Researcher: This site on a DUF1934 domain-containing protein from Mitsuokella mixes aromatic and aliphatic side chains with acids and amides. How can an antibody Fv cover the greasy parts while satisfying their polar neighbours?

The target is: MSEKKPVIVKVRGSWQDAQGQKDSIRTVAKGHHYFHRGKHYVIYEDETVQEGSKVSTVLKIDGGMMTLLRKGILEQEQRFEKGCEHTSIYRTPYGNIDLSVRTEALTVDYGEVAGRIDVRYGLWVNGAFQSQNRLHIEVEEDRGA

The starting Fv is: VH: QVQLQESGPGLVAPSQSLSITCTVSGFSRTNYGLNWVRQPPGKGLEWLGMIFPQNIKMYNSALKSRLSISKDNSKSQVFLKMNSLHTDDTARYYCARDRGVHLYYWGQGTTLTVSS VL: DIVLTQSPASLSASVGETVTITCRASGNLNNRLAWYQQKQGKSPQLLVYYGNKLADGVPSRFSGSGSGTQYSLKINSLQPEDFGSYYCQHLYLEDSTFGGGTKLEIK

Structure prediction before any mutation:
């Protein structure tokens, strides 16, 4: 396991639902990177002011797959692999949701600590199509401290 | 302090489309959802739908074909869109913030009248 | 789909009385049930969540009970400010829904 290094994680999600409605979200968070057994690990936490709403996220990345793990008020393990369908259970305060992800494209451009991941995928929620999604992740070294 | 304010057109004609905006002031970031609820004059509360993290949306099954919820995080706004309006859609429309099992912040609501 | 049936639909009572309002579900709610009070011309306000948990600032004369498909809201020693409408609610994905309401009137 490499030494953990501080990073800035920029996540941009965008999607278009079945009715053509488009939306996006942007997250910027501080986290840590390490490299272990051929994989990049990026750990970050969403800051929140509401009790019980904290979510810890781990991205596990190699050249052919990304796994997103969330712990806290939202619990999830979602795999993204080009040309594959992966199912998971998304545990939320609202109940458990069956997710199916069909990954159409995955691009990983990762150096030693910093990198970029781009994912395009279809999302099914409890068996029904919800949206066509894109996830863009940039990881940069945190040199401000 | 989270505050919610609904705004909408007030009066629309039948067969038209509705867009109501919920403006969220204070903290815009949360891992909980935003819900839409309506109340026709003199009648009970009706849950319309919600939006929560990963842009996951859930809708009242009886109205699902006419509803769309979206958001603009840069403006801290959530939108309720409803098409093919009927006079029965006349109601006070609320947005409300949840904590998973209950709605704990409610806006004051905005009245929509659907009339020729 | 989950259906919530509140009873009674209306209720008349005097100040100082104790009343109970019931909410029956068509399926197991796993305690995901909340109670709201709505006074005339106002937004609903949370009273009880997760079946039996009292919301902050709500007087202790309010209490929730029940499990599974049967839930109740009890109001001990009614006060003048308690008259209004009461709603139960299940918040759970597409099954989210309100009961039909109970109007509590002064006798």
């Amino acid at each position: 396991m490499s030494e953990k290094k501080p990073v800035i994680v920029k996540v941009r999600g965008s999607w278009q639902d079945a009715q053509g409605q488009k939306d996006s979200i942007r997250t910027v968070a501080k986290g840590h990177h390490y490299f272990h057994r051929g994989k990049h690990y990026v750990i970050y936490e969403d800051e929140t002011v509401q009790e019980g709403s904290k979510v810890s996220t781990v991205l596990k990345i190699d050249g052919g797959m990304m796994t997103l793990l969330r712990k806290g008020i939202l619990e999830q393990e979602q795999r993204f692999e080009k040309g594959c369908e992966h199912t998971s259970i998304y545990r939320t305060p609202y109940g458990n949701i069956d997710l199916s992800v069909r990954t159409e494209a995955l691009t990983v451009d990762y150096g030693e600590v910093a990198g970029r991941i781009d994912v395009r995928y279809g999302l099914w929620v409890n068996g029904a199509f919800q949206s066509q999604n894109r996830l863009h992740i940039e990881v940069e070294e945190d040199r401000g401290a | 302090q989270v505050q919610l304010q609904e705004s909408g057109p007030g009066l629309v004609a039948p067969s038209q489309s509705l867009s109501i905006t919920c403006t969220v002031s204070g903290f815009s970031r949360t891992n909980y959802g935003l819900n839409w609820v309506r109340q026709p004059p003199g009648k009970g509360l009706e849950w319309l739908g919600m939006i929560f993290p990963q842009n996951i949306k859930m809708y009242n099954s009886a109205l699902k074909s006419r509803l769309s919820i979206s958001k603009d995080n840069s403006k801290s706004q959530v939108f309720l869109k409803m098409n093919s309006l009927h006079t029965d859609d006349t109601a006070r429309y609320y947005c409300a913030r949840d904590r998973g099992v209950h709605l704990y912040y409610w806006g004051q609501g905005t009245t929509l009248t659907v009339s020729s | 789909d989950i259906v919530l049936t509140q009873s009674p639909a209306s209720l008349s009572a005097s100040v100082g009385e104790t009343v109970t309002i019931t909410c029956r579900a068509s399926g197991n709610l796993n305690n995901r049930l909340a109670w709201y009070q709505q006074k005339q011309g106002k937004s609903p306000q949370l009273l009880v969540y997760y079946g039996n948990k009292l919301a902050d600032g709500v007087p202790s004369r309010f209490s929730g009970s029940g499990s599974g498909t049967q839930y109740s809201l009890k109001i001990n020693s009614l006060q003048p400010e308690d008259f209004g409408s009461y709603y139960c609610q299940h918040l759970y994905l597409e099954d989210s829904t309100f009961g039909g309401g109970t109007k509590l009137e002064i006798k």

Modeller: The structures are computed, so read every effect on binding as a prediction, not a measurement. H: and L: mark the binder's heavy and light chains, and unprefixed residues are the target's. Numbering is sequential along each chain.

Researcher: H:G33 in CDR-H1 hydrogen-bonds to Y94 through its backbone. H:Q54 in CDR-H2 lies against R70 and Y90 and hydrogen-bonds to Q76. Briefly: H:G33V with H:Q54E, and binding?

Modeller: A large predicted improvement, making this the working design. The pose shifts. H:V33 meets V49 and Y94, while H:E54 forms a salt bridge with R70 and a hydrogen bond to Y90. Added nonpolar contact and charge pairing may both help, but their shares cannot be separated.

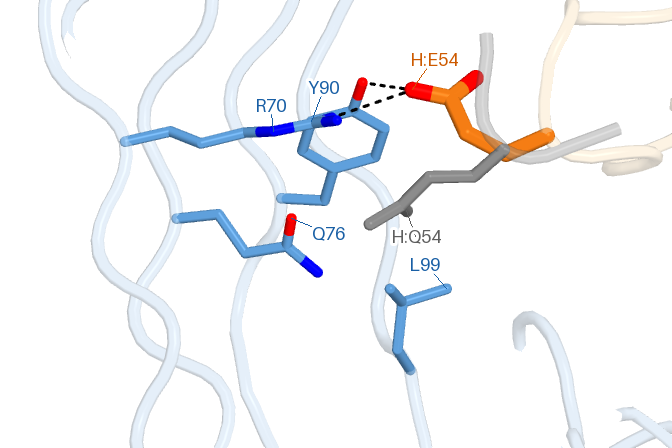
H:Q54E near R70, Q76 and Y90, with the old side chain gray, the new one orange and target residues blue. In every panel, a dashed line is a polar contact in that particular model; the text goes by what most predictions agree on, which may be fewer bonds.

Researcher: H:R29 in CDR-H1 grazes E47. L:L93 in CDR-L3 rests on Y94, G95 and I97, sharing a backbone hydrogen bond with Y94. Judge H:R29N with L:L93S: does binding drop?

Modeller: Yes, predicted binding drops sharply, and the Fv cannot be placed reliably. Serine may be too small and polar to replace leucine there, though either mutation could be responsible.

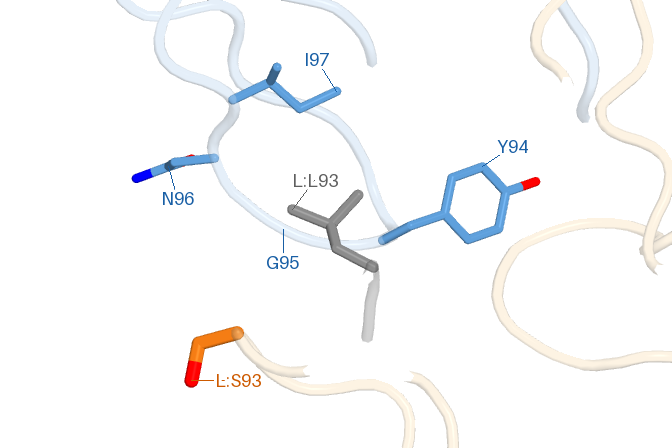
L:L93S laid onto the earlier pose, beside Y94, G95 and I97.

Researcher: In CDR-H2, H:N55 hydrogen-bonds to W15, while H:K57 pairs with D17 and bonds to Q130 through its backbone. Is a variant with H:N55I and H:K57H going to bind worse?

Modeller: Yes, worse in the prediction. H:I55 still touches W15 and both new residues reach Q130, but the W15 hydrogen bond and D17 salt bridge disappear. Mostly neutral histidine is probably a poor substitute for lysine beside an acid.

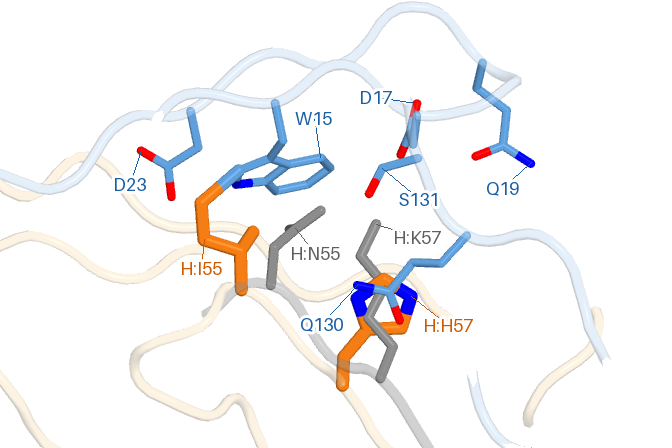
H:N55I and H:K57H near W15, D17 and Q130.

Researcher: H:R99 in CDR-H3 forms a salt bridge with E51. What does H:R99K do to binding?

Modeller: It impairs predicted binding. Lysine keeps the charge and touches E51, but the bridge is gone. Arginine's longer, forked side chain may reach the carboxylate more easily in this design.

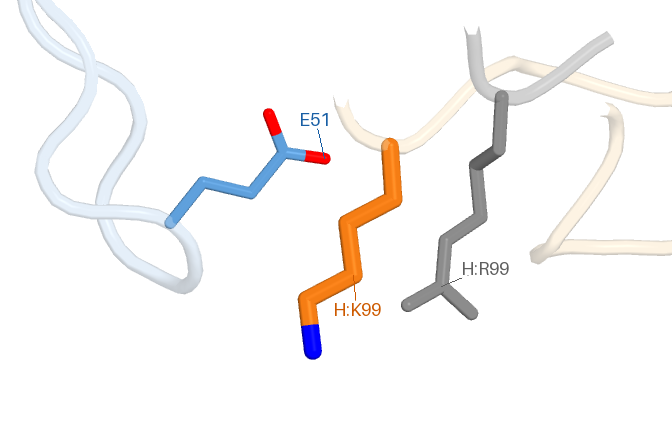
H:R99K beside E51.

Researcher: Return to H:R29, with its light touch on E47. Judge H:R29L: does binding drop?

Modeller: Yes, it is expected to drop. Leucine finds no lasting partner, the pose moves, and H:K57 loses its backbone bond to Q130. The cost may be indirect, since the arginine makes so little contact.

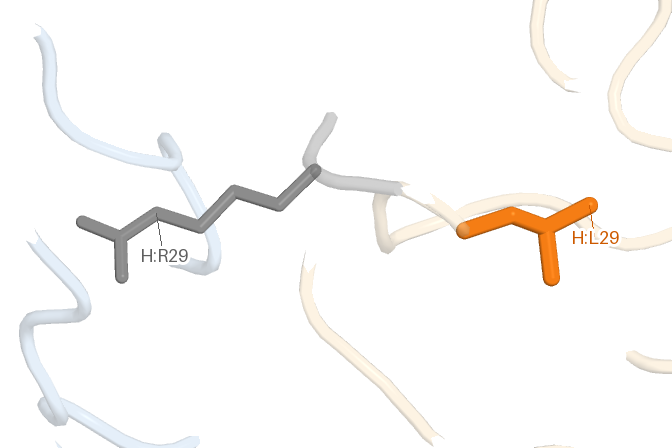
H:R29L, with the old binder laid onto the new pose.

Researcher: L:L93 covers Y94, G95 and I97. Is the L:L93F variant going to bind worse?

Modeller: Yes, worse as modelled. Phenylalanine keeps those contacts and adds N96, while E51 trades its salt bridge with H:R99 for one with H:R97. These contacts do not explain the decline.

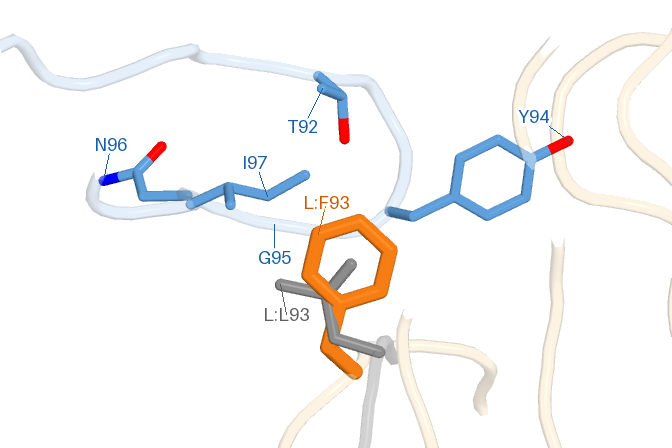
L:L93F beside Y94, G95, N96 and I97.

Researcher: H:G100 in CDR-H3 only brushes Q50 and Y94. Briefly: H:G100H and binding?

Modeller: It improves predicted binding and joins the working design. Histidine has no stable target contact itself, but H:V101 now meets Y94, H:N31 meets V49, and H:R97 takes over the E51 bridge from H:R99. Replacing flexible glycine may favor a more suitable loop shape.

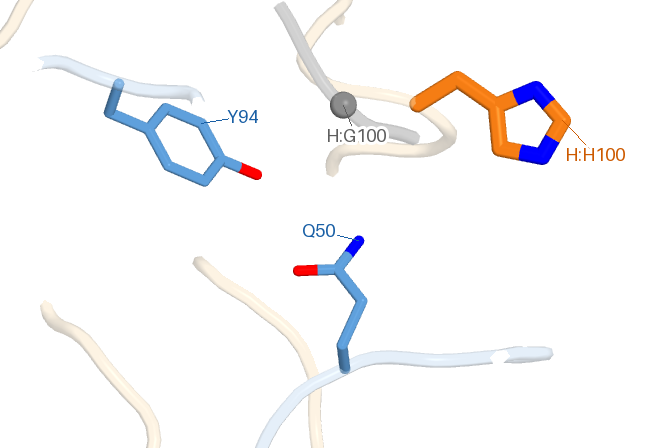
H:G100H near Q50 and Y94.

Researcher: H:V33 sits against Y94. Judge H:V33I: does binding drop?

Modeller: Yes, computed binding drops. Isoleucine still touches Y94 without gaining a partner, and framework residue H:K71 loses its salt bridge with D23. The extra carbon may disturb how the Fv sits.

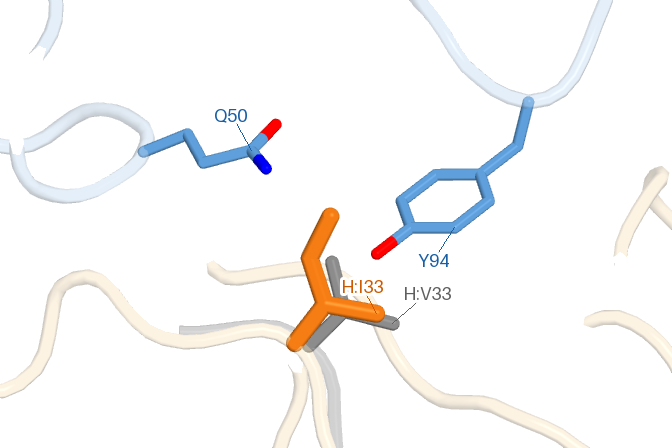
H:V33I near Q50 and Y94.

Researcher: H:M58 in CDR-H2 contacts I97, and H:R99 now hardly reaches E51. Will H:M58F with H:R99K bind worse?

Modeller: Yes, the prediction is worse. H:F58 keeps I97 and H:K99 meets Q50 and E51, but contacts from H:N31 to V49 and H:S70 to Q21 vanish. A rigid ring may fit less comfortably than pliable methionine, although its effect is not isolated.

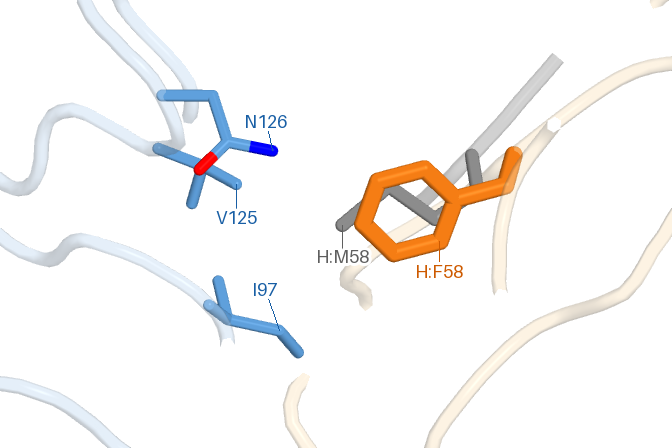
H:M58F near I97, V125 and N126.

Researcher: H:F27 in CDR-H1 touches E51, H:V33 and L:L93 both contact Y94, and H:K57 pairs with D17. What do H:F27H, H:V33L, H:K57S and L:L93S together do to binding?

Modeller: They impair it greatly in the prediction, leaving no dependable pose to inspect. The serines remove a positive charge and a hydrophobic side chain, which plausibly costs binding, but no single mutation can be blamed.

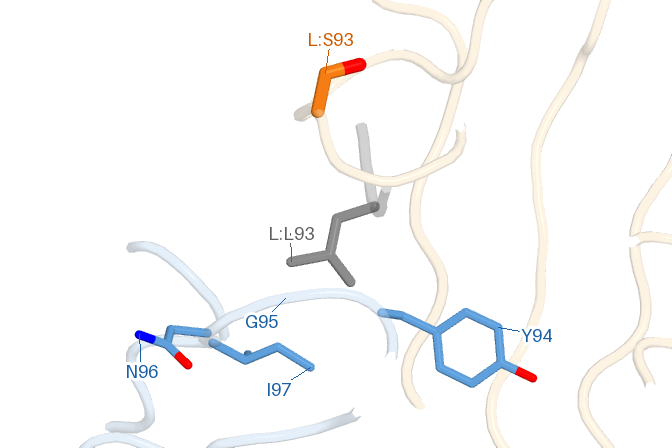
L:L93S superimposed on the earlier pose, near Y94, G95 and I97.

Researcher: H:N55 bonds to W15, H:R99 grazes E51, H:Y104 in CDR-H3 has no regular target partner, and L:Y92 in CDR-L3 lies on Y94 and G95. Judge H:N55G, H:R99K, H:Y104D and L:Y92L together: does binding drop?

Modeller: No, predicted binding climbs, and all four enter the working design. H:G55 makes a backbone bond to Q130, L:L92 skims Y94 and G95, and neither H:K99 nor H:D104 holds the target. Elsewhere, H:H100 gains I73 and P93, and H:T30 gains I25, so the loops may be settling better. H:R99K perhaps costs less with no bridge left to lose, but that does not show it helps.

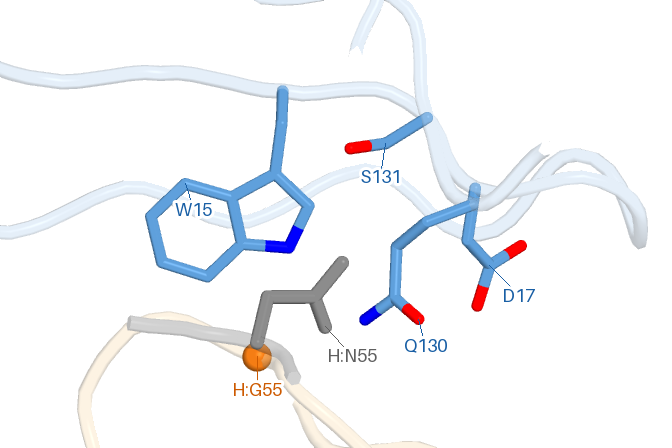
H:N55G near W15, D17 and Q130.

Researcher: H:H100 now contacts I73 and P93 and hydrogen-bonds to Q50 and, by its backbone, Y94. L:R32 in CDR-L1 bonds to the P93 backbone. Is H:H100Y with L:R32K going to bind worse?

Modeller: No, better as modelled, and both are carried forward. H:Y100 spreads across Q50, S53, I73, P93 and Y94, while L:K32 preserves the P93 bond. H:N31 also gains a hydrogen bond to the V49 backbone. The larger ring plausibly fills the space between target loops, though the lysine may contribute.

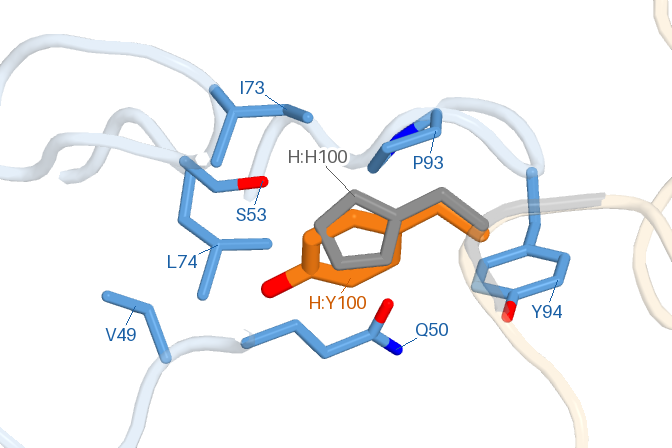
H:H100Y among Q50, S53, I73, P93 and Y94.

Researcher: H:N31 in CDR-H1 lies along T48, V49 and Q50, and H:P53 in CDR-H2 brushes W15 and I25. In CDR-H3, H:D98 hydrogen-bonds to Y94 and Q50, and H:V101 touches P93 and Y94. Briefly: H:N31H, H:P53M, H:D98F and H:V101A, and binding?

Modeller: A large predicted loss. H:M53 reaches I25, but H:H31 only grazes V49, H:F98 touches Y94 with both hydrogen bonds gone, and H:A101 loses contact. The added hydrophobic bulk probably cannot repay the lost bonds and close fit.

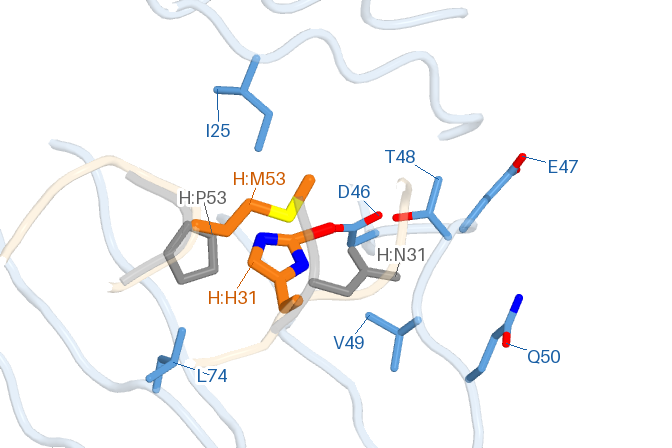
H:N31H and H:P53M near I25, T48, V49 and Q50.

Researcher: H:V33 and H:D98 hold Y94, L:L92 skims it, and H:G55 bonds to Q130. Judge H:V33F, H:G55L, H:D98S and L:L92F together: does binding drop?

Modeller: Yes, it is predicted to drop steeply. Both phenylalanines touch Y94, H:F33 adds I73 and L74, and H:S98 keeps the Y94 bond but not the one to Q50. H:L55 exchanges Q130 for W15 and I25. The pose shifts and H:N31 loses its V49 bond, suggesting that the larger side chains displace the Fv.

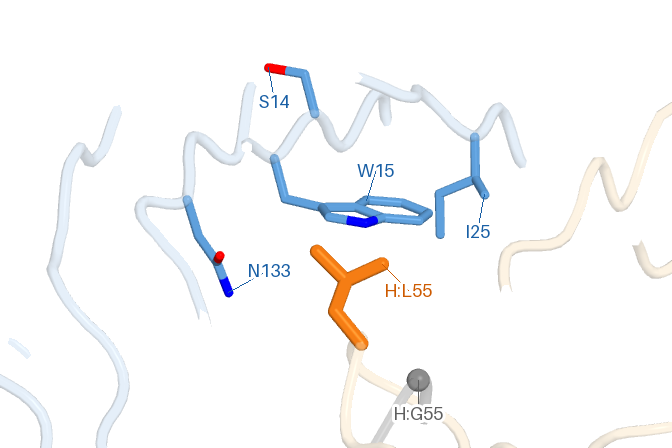
H:G55L near W15 and I25, with the old binder laid onto the new pose.

Researcher: H:P53 lightly touches W15 and I25, nearby H:I56 contacts Y90 and V125, H:K99 grazes Q50, and L:L93 covers Y94, G95 and I97. Will H:P53L, H:I56V, H:K99F and L:L93E together bind worse?

Modeller: Yes, far worse in the prediction. H:L53 finds V49 and L74, and H:F99 rests on Q50, but H:V56 loses Y90. L:E93 retains only faint contacts, without the Y94 backbone bond. A carboxylate probably suits this nonpolar patch poorly, though the other mutations may share the cost.

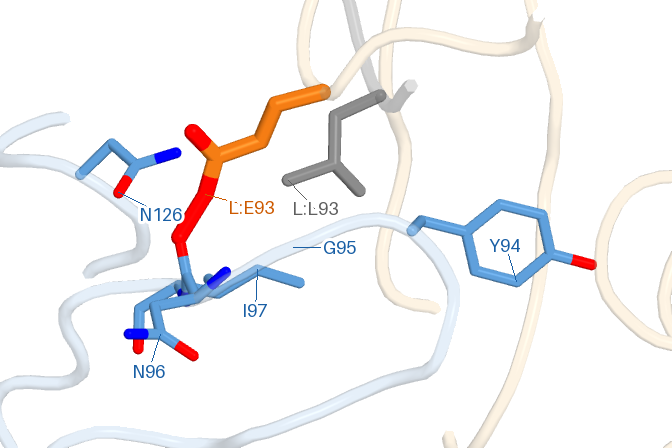
L:L93E near Y94, G95, I97 and N126.

Researcher: Which design comes out best overall?

Modeller: The one carrying H:G33V, H:Q54E, H:N55G, H:R99K, H:G100Y, H:Y104D, L:R32K and L:Y92L. It is predicted to bind far better than the start, with a confidently modelled interface.

Its sequence is: VH: QVQLQESGPGLVAPSQSLSITCTVSGFSRTNYVLNWVRQPPGKGLEWLGMIFPEGIKMYNSALKSRLSISKDNSKSQVFLKMNSLHTDDTARYYCARDKYVHLDYWGQGTTLTVSS VL: DIVLTQSPASLSASVGETVTITCRASGNLNNKLAWYQQKQGKSPQLLVYYGNKLADGVPSRFSGSGSGTQYSLKINSLQPEDFGSYYCQHLLLEDSTFGGGTKLEIK

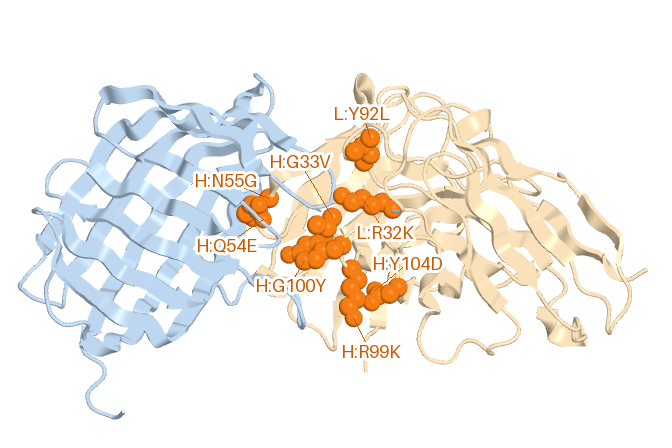
The whole final complex, with the target pale blue, the binder pale orange and side chains that differ from the start as orange spheres.

Researcher: What does this target want from a binder?

Modeller: The predictions favor a fitted enclosure around Y94: valine at H:33, leucine at L:93 and a hydrogen bond from H:D98, alongside H:M50, H:F52 and H:V101. Tyrosine at H:100 extends that surface toward Q50 and I73. Around it, the favored design has polar partners, with H:N31 on the V49 backbone, H:E54 on Y90, and lysines H:K57 and H:K71 facing D17 and D23. Hydrophobic H:I56 and H:M58 cover V125 and I97, and H:55 is glycine.

The predictions argue against enlarging H:V33, replacing L:L93 with an aromatic or polar residue, putting leucine at H:29, or giving up the charge facing D17. Many of these preferences rest on combined mutations, so they support the arrangement more firmly than any one residue.